# Mutational analysis of a nanobody directed at 4-hydroxybenzoyl-CoA thioesterase

The target is 4-hydroxybenzoyl-CoA thioesterase from Aromatoleum: MPRIKVELPERFSFAIEIPVQALHINGAGHVDNAQMVVLISGAREAFFVGLGYNQNNVEGLGTVITDAAFQYMSEAFEGETLVFRLAANDFNRYGGDIVCRVSERESGREVARAKLGFVFFDYTTRKVAPIPPRFLERVAAA

The starting binder is a nanobody of 113 residues, numbered sequentially along the chain: QVQLQESGGGLVQPGGSLRLSCAASGTLSKDQKLGWYRQAPGKERELVASILTEFIFLYAESVEGRFTISRDNVKNTLYLQMNSLKPEDTAMYYCRDLDTDSWGQGTQVTVSS

This is the structural model for those sequences.
């Protein structure tokens, strides 16, 4: 299997800072890789909230994660603050990807990257639904 | 359904401070997603600040560094501390439960000399 590489977009439209807490730390003294996934999921939720939605209601549709790739670039430690930069790209008829770059605020050290594929889902029909045009407009304006 | 009631609005001079409160009618869970929104005349309602988890806070760029969102789980109350207020902060401020999409009635903040 080839090594996973997450390519970054030229710009990010959203950023959020999250302080590292003791609960994020594993027995080796740094942020656990599973806890990094939890933190990135929270940043993704914040991305939709920042657009005026929530991830379960975007123009009446939900969002469903279809795939995810993670790269762990360096360690992060309790007392540090991480900056999560996000962009949505690679749109298709039914969704797209959310790319996240995680860095340490003070040093700029790159900590992690993620690419999260998603589709829009209509819970009333129980089917994947086309990407709402209003969502694309708000993403473009960010 | 949770009922939300805002208070603490009023008239304040530029540079002043206010603290808004949002009381919930029922018990708010620790994981409940809550936020403050505002609407100026002729404008759409916009996000001011939200708490998505115990550790994840989101602020509009225009208020970052000046406003602080917090909650008191014992009192089931959400707060917005507003410092260094500007005339541009004049709006009706609303509390929102993002999980149930419930809104309060709003409290008016007016920043004027």
């Amino acid at each position: 299997m080839p090594r996973i590489k997450v390519e970054l977009p030229e710009r990010f439209s959203f950023a959020i800072e999250i302080p590292v807490q003791a609960l994020h730390i594993n027995g080796a003294g740094h942020v656990d890789n599973a806890q990094m996934v939890v933190l990135i999921s929270g940043a993704r939720e914040a991305f939709f909230v920042g657009l005026g939605y929530n991830q379960n209601n975007v123009e009446g549709l939900g969002t469903v994660i279809t795939d995810a790739a993670f790269q762990y670039m360096s360690e992060a430690f309790e007392g540090e603050t991480l900056v999560f930069r996000l962009a949505a790209n690679d749109f298709n008829r039914y969704g797209g990807d959310i790319v996240c770059r995680v860095s340490e605020r003070e040093s700029g050290r790159e900590v992690a990257r993620a690419k999260l594929g998603f589709v829009f889902f209509d819970y009333t029909t129980r089917k994947v639904a086309p990407i709402p045009p209003r969502f694309l407009e708000r993403v473009a304006a960010a | 359904q949770v009922q939300l009631q805002e208070s603490g609005g009023g008239l304040v001079q530029p540079g002043g401070s206010l603290r808004l409160s949002c009381a919930a009618s029922g018990t708010l869970s620790k994981d409940q997603k809550l936020g403050w929104y505002r609407q100026a005349p002729g404008k759409e309602r916009e996000l001011v600040a939200s708490i998505l988890t115990e550790f994840i806070f989101l602020y509009a760029e225009s208020v970052e560094g000046r406003f602080t969102i917090s909650r008191d789980n014992v009192k089931n109350t959400l707060y917005l501390q507003m410092n260094s207020l500007k005339p541009e902060d004049t709006a009706m401020y609303y509390c929102r439960d993002l999980d149930t999409d419930s809104w309060g009635q709003g409290t008016q903040v007016t920043v004027s000399s």

The site combines a target strand carrying Phe14, Ile16 and Ile18 with a helix carrying Gly42, Ala46 and Val49. The binder initially covers this nonpolar surface with Leu52, Ile56 and Leu58 of its second complementarity-determining region (CDR2) and Leu98 of CDR3. Binder Lys33 and Glu44 form salt bridges with target Glu45 and Arg134, respectively.

All structures and binding effects described here are computed predictions, not measurements. Each round mutates the parent, meaning the best design so far, and is compared with it.

## 1. Leu58→Tyr

Introducing Leu58→Tyr into the binder decreases its predicted affinity. In the parent, this CDR2 leucine lies between strand and helix, against target Phe14, Ile16 and Val49. The variant cannot be placed reliably, but a long, rigid ring ending in a hydroxyl plausibly fits this nonpolar space poorly. Leu58 is retained.

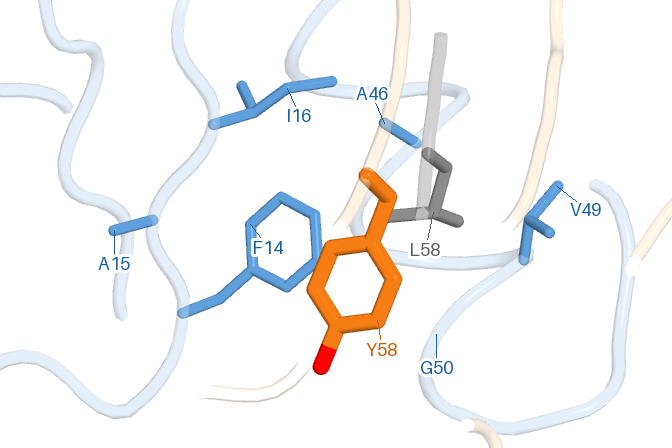
Leu58→Tyr near target Phe14, Ile16 and Val49, with the old side chain gray, the new one orange and target residues blue. In every panel, a dashed line is a polar contact in that particular model; the discussion ignores those that don't recur across predictions.

## 2. Gln32→Glu and Leu98→Met

Per the model, combining Gln32→Glu with Leu98→Met probably lowers affinity. Binder Gln32, in CDR1, has no stable contact with the target, whereas Leu98 rests on target Val49. The variant's binding geometry is uncertain, and the added charge cannot be separated from the reshaped hydrophobic side chain. Neither mutation is kept.

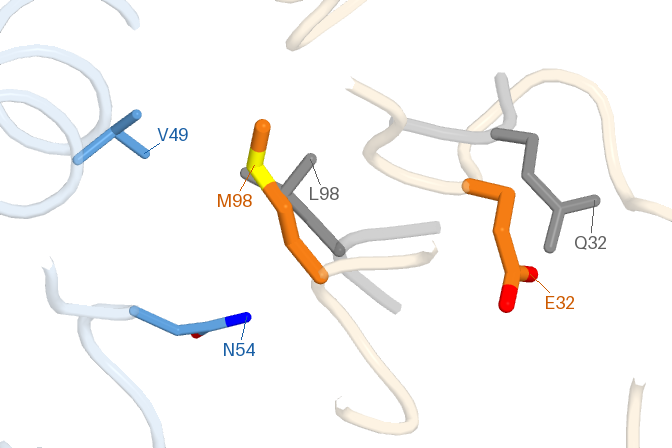
Gln32→Glu and Leu98→Met, shown with target Val49 and Asn54.

## 3. Lys33→His

Predicted binding is impaired under Lys33→His. The CDR1 lysine lies against target Glu45 and pairs with its negative charge. Histidine is shorter and mostly uncharged at neutral pH, so loss of the salt bridge is a likely cause, although no dependable structure emerges to confirm it. The lysine stays.

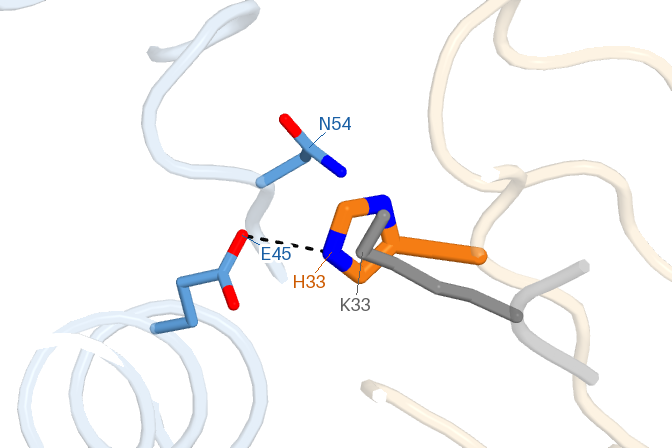
Lys33→His beside target Glu45 and Asn54.

## 4. Leu58→Asp and Leu98→Thr

The variant carrying Leu58→Asp and Leu98→Thr is predicted to be a weaker binder than the parent. Both leucines touch target Val49, and Leu58 also reaches Phe14 and Ile16. The variant settles into no clear orientation. Burying a carboxylate is generally costly, and threonine offers less nonpolar surface, so either mutation could be responsible. Both are discarded.

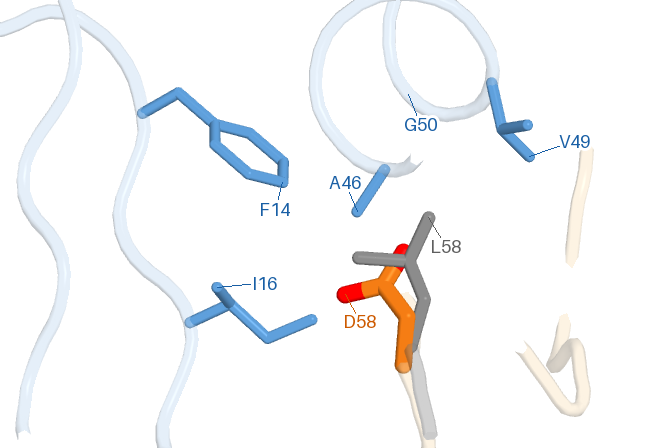
Leu58→Asp among target Phe14, Ile16 and Val49, with the variant superimposed on the parent's pose.

## 5. Ser50→Phe

Introducing Ser50→Phe greatly increases the binder's predicted affinity. The small CDR2 serine only grazes target Val49, whereas phenylalanine packs against it, suggesting that a larger nonpolar group fills an underused space over the helix.

The surroundings also adjust. Binder Tyr37 gains a hydrogen bond to the backbone of target Val49 and a contact with Gly52, and binder Leu58 reaches target Ala46. Binder Leu52 and Ile56 lose touch with target Val49 and Gly42, respectively. The Phe50 variant becomes the parent.

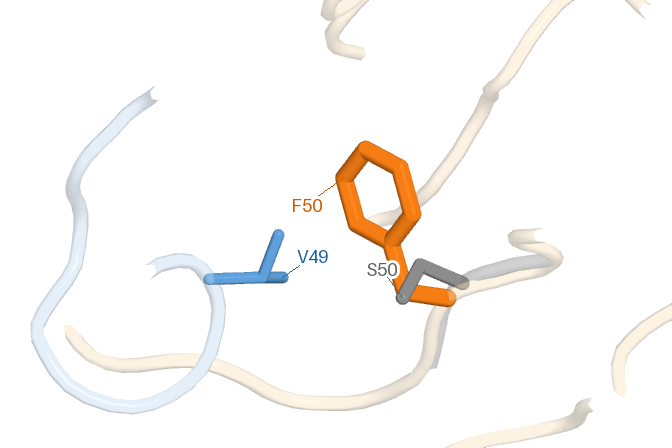
Ser50→Phe next to target Val49.

## 6. Leu58→Ile and Leu98→Ile

According to the model, Leu58→Ile together with Leu98→Ile probably lowers affinity sharply. Binder residue 58 loses target Phe14, while residue 98 loses target Val49 and a backbone hydrogen bond to Asn54. The binder's Tyr37 contacts and its Glu44 salt bridge to Arg134 also disappear, although its Asp99 gains a hydrogen bond to Asn54.

Isoleucine is about as hydrophobic as leucine but branches nearer the backbone, which points to a mismatch of shape at one or both positions. Both leucines are retained.

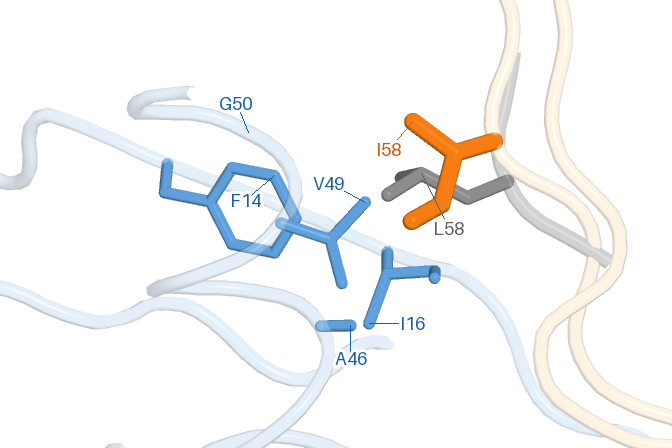
Leu58→Ile with target Phe14, Ile16, Ala46 and Val49.

## 7. Leu58→Tyr in the Phe50 background

Modelled binding is severely impaired under Leu58→Tyr. The parent's leucine now touches target Ala46 as well as Phe14, Ile16 and Val49, and the tyrosine variant again has no reliable placement. Phe50 apparently does nothing to make this space accept a bulky, partly polar ring, and the parent stands.

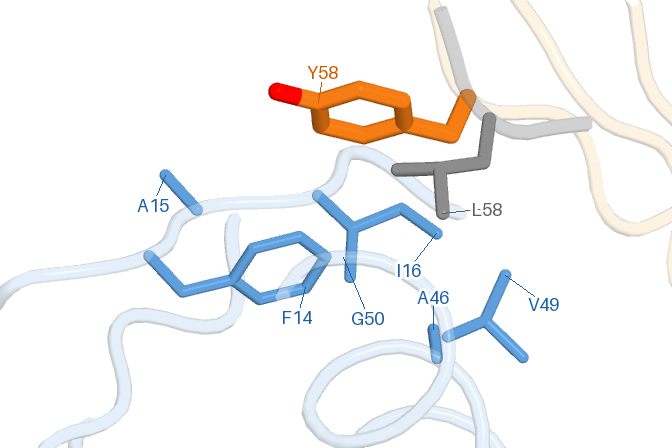
Leu58→Tyr amid target Phe14, Ile16, Ala46 and Val49.

## 8. Ile56→Met

As a variant of the parent, Ile56→Met is predicted to be a stronger binder. The CDR2 isoleucine contacts only target Ile18, while methionine keeps that contact and extends to Gly42 on the helix. Glycine has no side chain and leaves a hollow that a long, flexible residue can plausibly occupy. Met56 is carried forward.

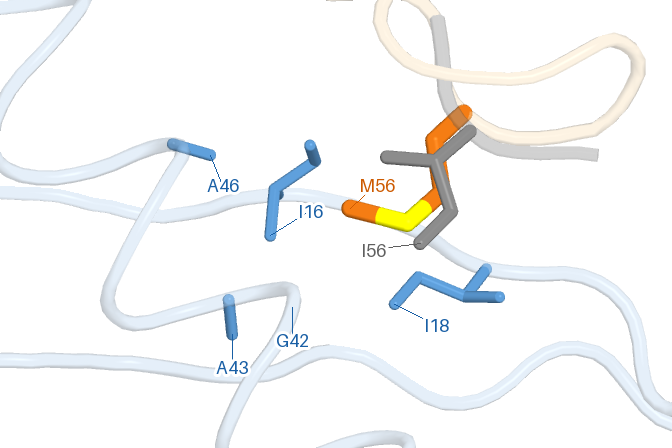
Ile56→Met with target Ile16, Ile18 and Gly42.

## 9. Leu98→Ser

Introducing Leu98→Ser greatly decreases computed affinity. The CDR3 leucine lies against target Val49 and Asn54 and makes a backbone hydrogen bond to the latter; serine merely brushes both. Binder Asp101 also loses a hydrogen bond to target Asn57, and binder Glu64 approaches the like-charged target Glu17. Serine seems too small to hold this part of the loop in place, and it is not kept.

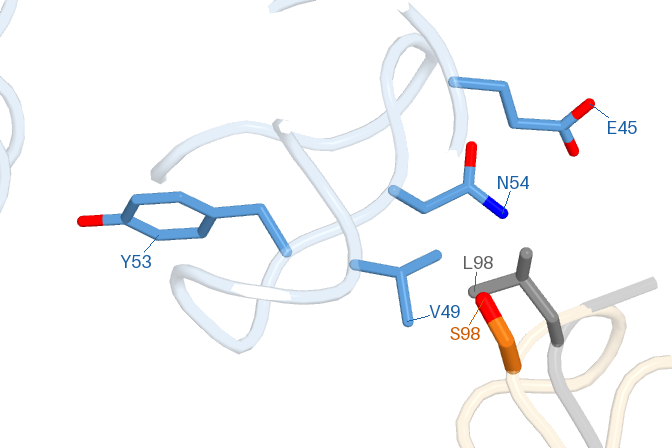
Leu98→Ser near target Val49, Tyr53 and Asn54.

## 10. Leu98→Ile

Per the model, Leu98→Ile probably lowers affinity by a wide margin. The local contacts do not explain this, since isoleucine keeps those with target Val49 and Asn54 and adds Tyr53. Elsewhere, however, binder Tyr37 loses target Val49 and Gly52, and binder Glu44 loses a salt bridge to target Arg138. The altered branching may disturb how the rest of the binder sits. Leu98 remains.

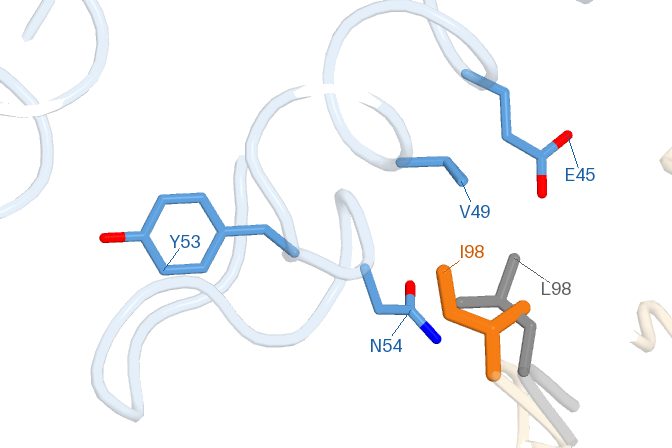
Leu98→Ile alongside target Val49, Tyr53 and Asn54.

## 11. Leu58→Asn

Binding under Leu58→Asn is predicted to be strongly impaired. Asparagine still touches target Phe14 and hydrogen-bonds to the Ala15 backbone, but gives up Ile16, Ala46 and Val49. Binder Phe50 gains target Ala46, while the binder's Tyr37 contacts and Leu98 packing against target Asn54 are lost. The new hydrogen bond appears to be a poor exchange for nonpolar packing across strand and helix, and the parent is unchanged.

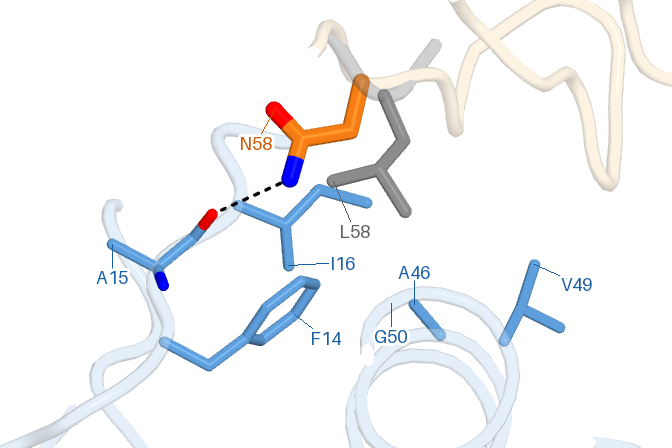
Leu58→Asn with target Phe14, Ala15, Ile16 and Val49.

## 12. Phe50→Tyr

The Phe50→Tyr variant is predicted to be a far weaker binder than the parent. Phenylalanine rests on target Val49, and adding a single hydroxyl leaves the complex without a well-defined arrangement. The hydroxyl may be crowded, or buried without a hydrogen-bonding partner. Tyrosine is not adopted.

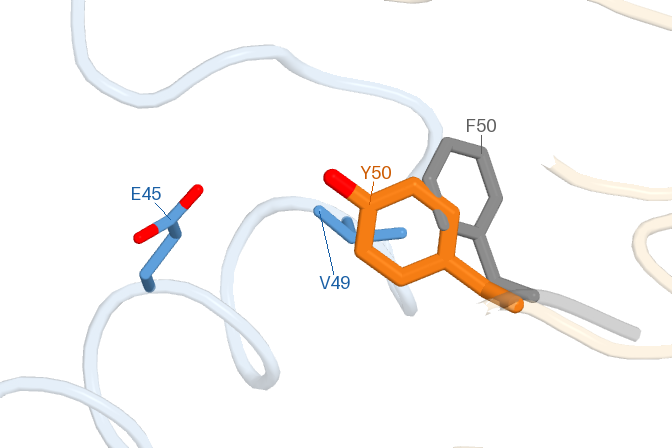
Phe50→Tyr beside target Glu45 and Val49.

## 13. Arg96→Ala

Introducing Arg96→Ala causes a large decrease in predicted affinity. The CDR3 arginine hydrogen-bonds to the backbone of target Gly52, whereas alanine makes no lasting contact. Binder Leu98 moves from target Asn54 to Tyr53, and binder Asp99 bonds to Asn54 instead. Binder Glu44 loses target Arg138, and binder Glu64 nears target Glu17.

With changes this widespread, the cost may come from removing a long, positively charged side chain as much as from losing one bond. The mutation is discarded.

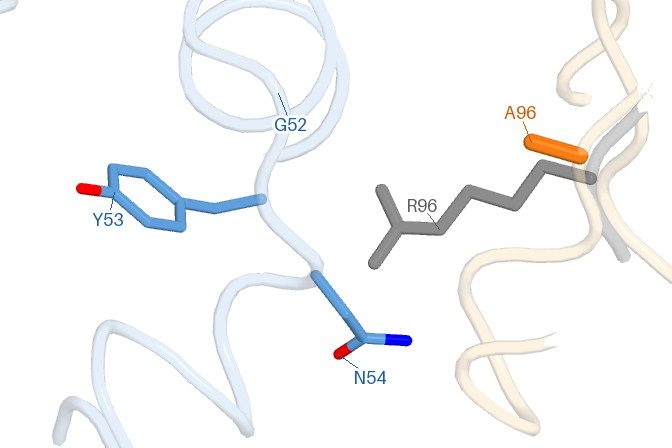
Arg96→Ala near target Gly52, Tyr53 and Asn54.

## 14. Phe50→Leu and Arg96→Lys

The model indicates that Phe50→Leu with Arg96→Lys probably boosts affinity. Leucine maintains the contact with target Val49, while lysine keeps the positive charge but has no consistent partner on the target.

The binder shifts position, bringing its framework Leu47 onto target Phe14, its Leu52 onto Val49 and its Met56 onto Ile16. It gives up the Lys33 packing and salt bridge with target Glu45, along with the Tyr37 hydrogen bond. Broader nonpolar packing may outweigh these losses, although this round cannot assign the gain to either mutation. Both pass into the new parent.

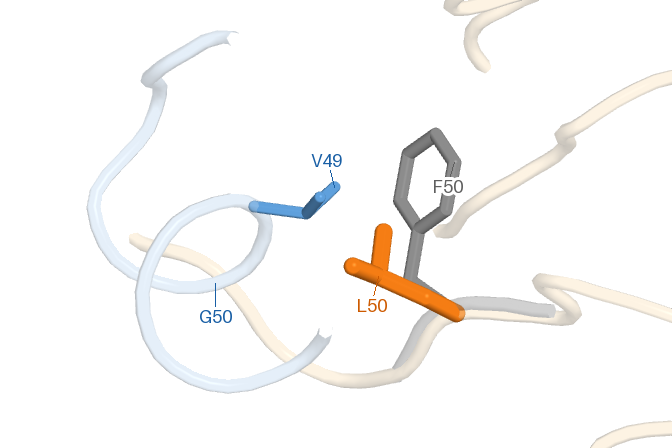
Phe50→Leu with target Val49 and Gly50, the earlier binder superimposed on the new pose.

## 15. Leu58→Phe and Tyr59→Val

Under Leu58→Phe and Tyr59→Val, computed binding is severely impaired. In the parent, Leu58 fits among target Phe14, Ile16, Ala46 and Gly50. Its CDR2 neighbour Tyr59 lies against target Glu17 and pairs backbone to backbone with Ala15. The variant yields no trustworthy pose; crowding at position 58, loss of the ring at 59, or both could be responsible. Neither mutation is retained.

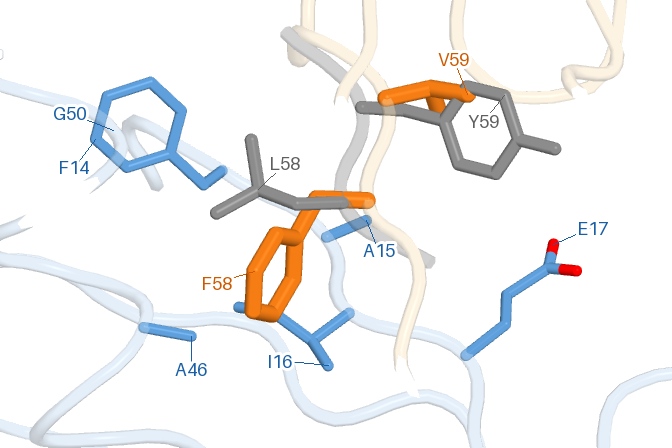
Leu58→Phe and Tyr59→Val overlaid on the parent's pose, with target Phe14, Ala15, Ile16 and Glu17.

## 16. Phe57→Trp

As a variant of the parent, Phe57→Trp is predicted to bind about equally well. Both CDR2 residues make a backbone hydrogen bond with the backbone of target Glu17, and tryptophan adds packing against Glu17 and Pro19. The extra contact brings no clear benefit, suggesting that this position contributes mainly through its backbone. Phe57 stays.

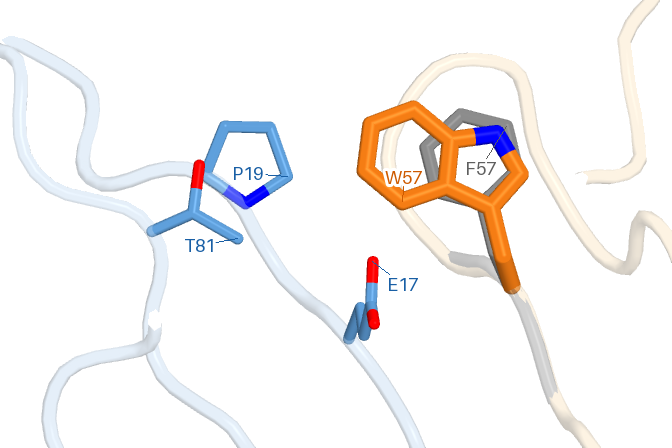
Phe57→Trp near target Glu17, Pro19 and Thr81.

## 17. Met56→Ile

Introducing the reversion Met56→Ile greatly decreases predicted affinity. Methionine spans target Ile16, Ile18 and Gly42, whereas isoleucine reaches only Ile18. Together with round 8, this supports the inference that an unbranched chain suits the gap between strand and helix. Met56 is kept.

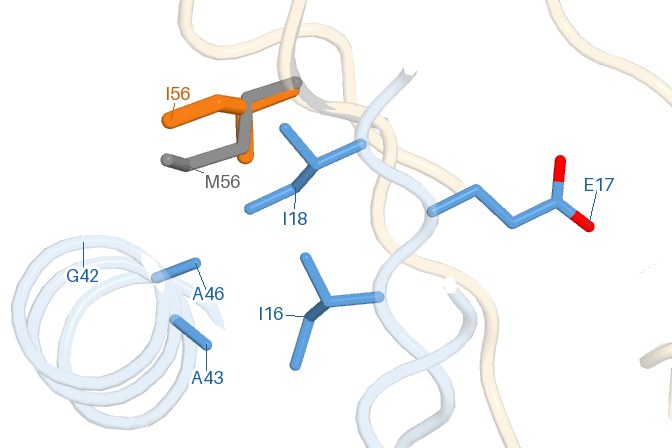
Met56→Ile among target Ile16, Ile18 and Gly42.

## 18. Leu50→Phe

Per the model, Leu50→Phe probably lowers affinity. Either side chain touches target Val49, but phenylalanine shifts the pose. Binder Lys33 regains target Glu45, and the Tyr37 hydrogen bond returns. In exchange, binder Leu47 loses target Phe14, Leu52 loses Val49, and Phe57 loses its backbone bond to Glu17.

Because Lys96 is present in both designs, this comparison isolates position 50. In this background, the smaller leucine appears to let the binder settle more closely against the strand, and it is retained.

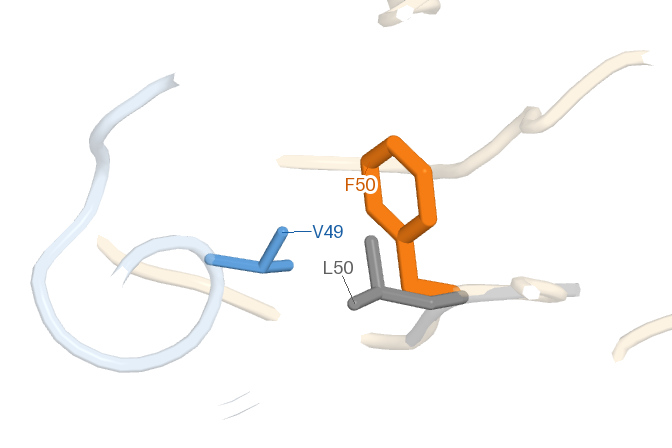
Leu50→Phe beside target Val49, with the parent superimposed on the variant's pose.

## The final design and the preferences of the site

The best design is the one produced in round 14: QVQLQESGGGLVQPGGSLRLSCAASGTLSKDQKLGWYRQAPGKERELVALILTEFMFLYAESVEGRFTISRDNVKNTLYLQMNSLKPEDTAMYYCKDLDTDSWGQGTQVTVSS

It differs from the starting nanobody by Ser50→Leu, Ile56→Met and Arg96→Lys, and is predicted to bind far more strongly.

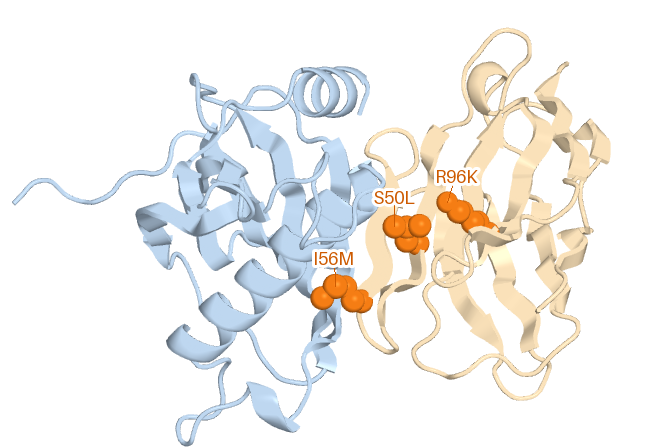
The final complex, with the target pale blue, the binder pale orange and the side chains that differ from the start as orange spheres.

The predictions favor a binder that covers the target's strand and helix with closely fitted nonpolar side chains, mostly from CDR2. Leucine is preferred at binder position 58, between target Phe14, Ile16, Ala46 and Gly50. Position 56 benefits from methionine's reach to target Gly42, and position 50 from a hydrophobic group on target Val49, with leucine the best of those tried. Binder Leu47 and Leu52 complete this patch.

Alongside it, binder Phe57, Tyr59 and Glu61 pair with the target backbone at Glu17, Ala15 and Ser13, respectively, and position 57 also tolerates tryptophan. Binder Phe55 covers target Pro19 and Gln21, and binder Glu64 forms a salt bridge with target Arg85, although neither binder position is tested by mutation. Results in earlier parents support keeping Leu98 and Lys33, and are consistent with a long, positive side chain at position 96.

The predictions disfavor polar or bulky residues at position 58, serine or tyrosine at 50, alanine at 96, serine at 98, and isoleucine at 56 or 98. Across this site, they favor nonpolar side chains of the appropriate length and branching over added bulk or an isolated new hydrogen bond.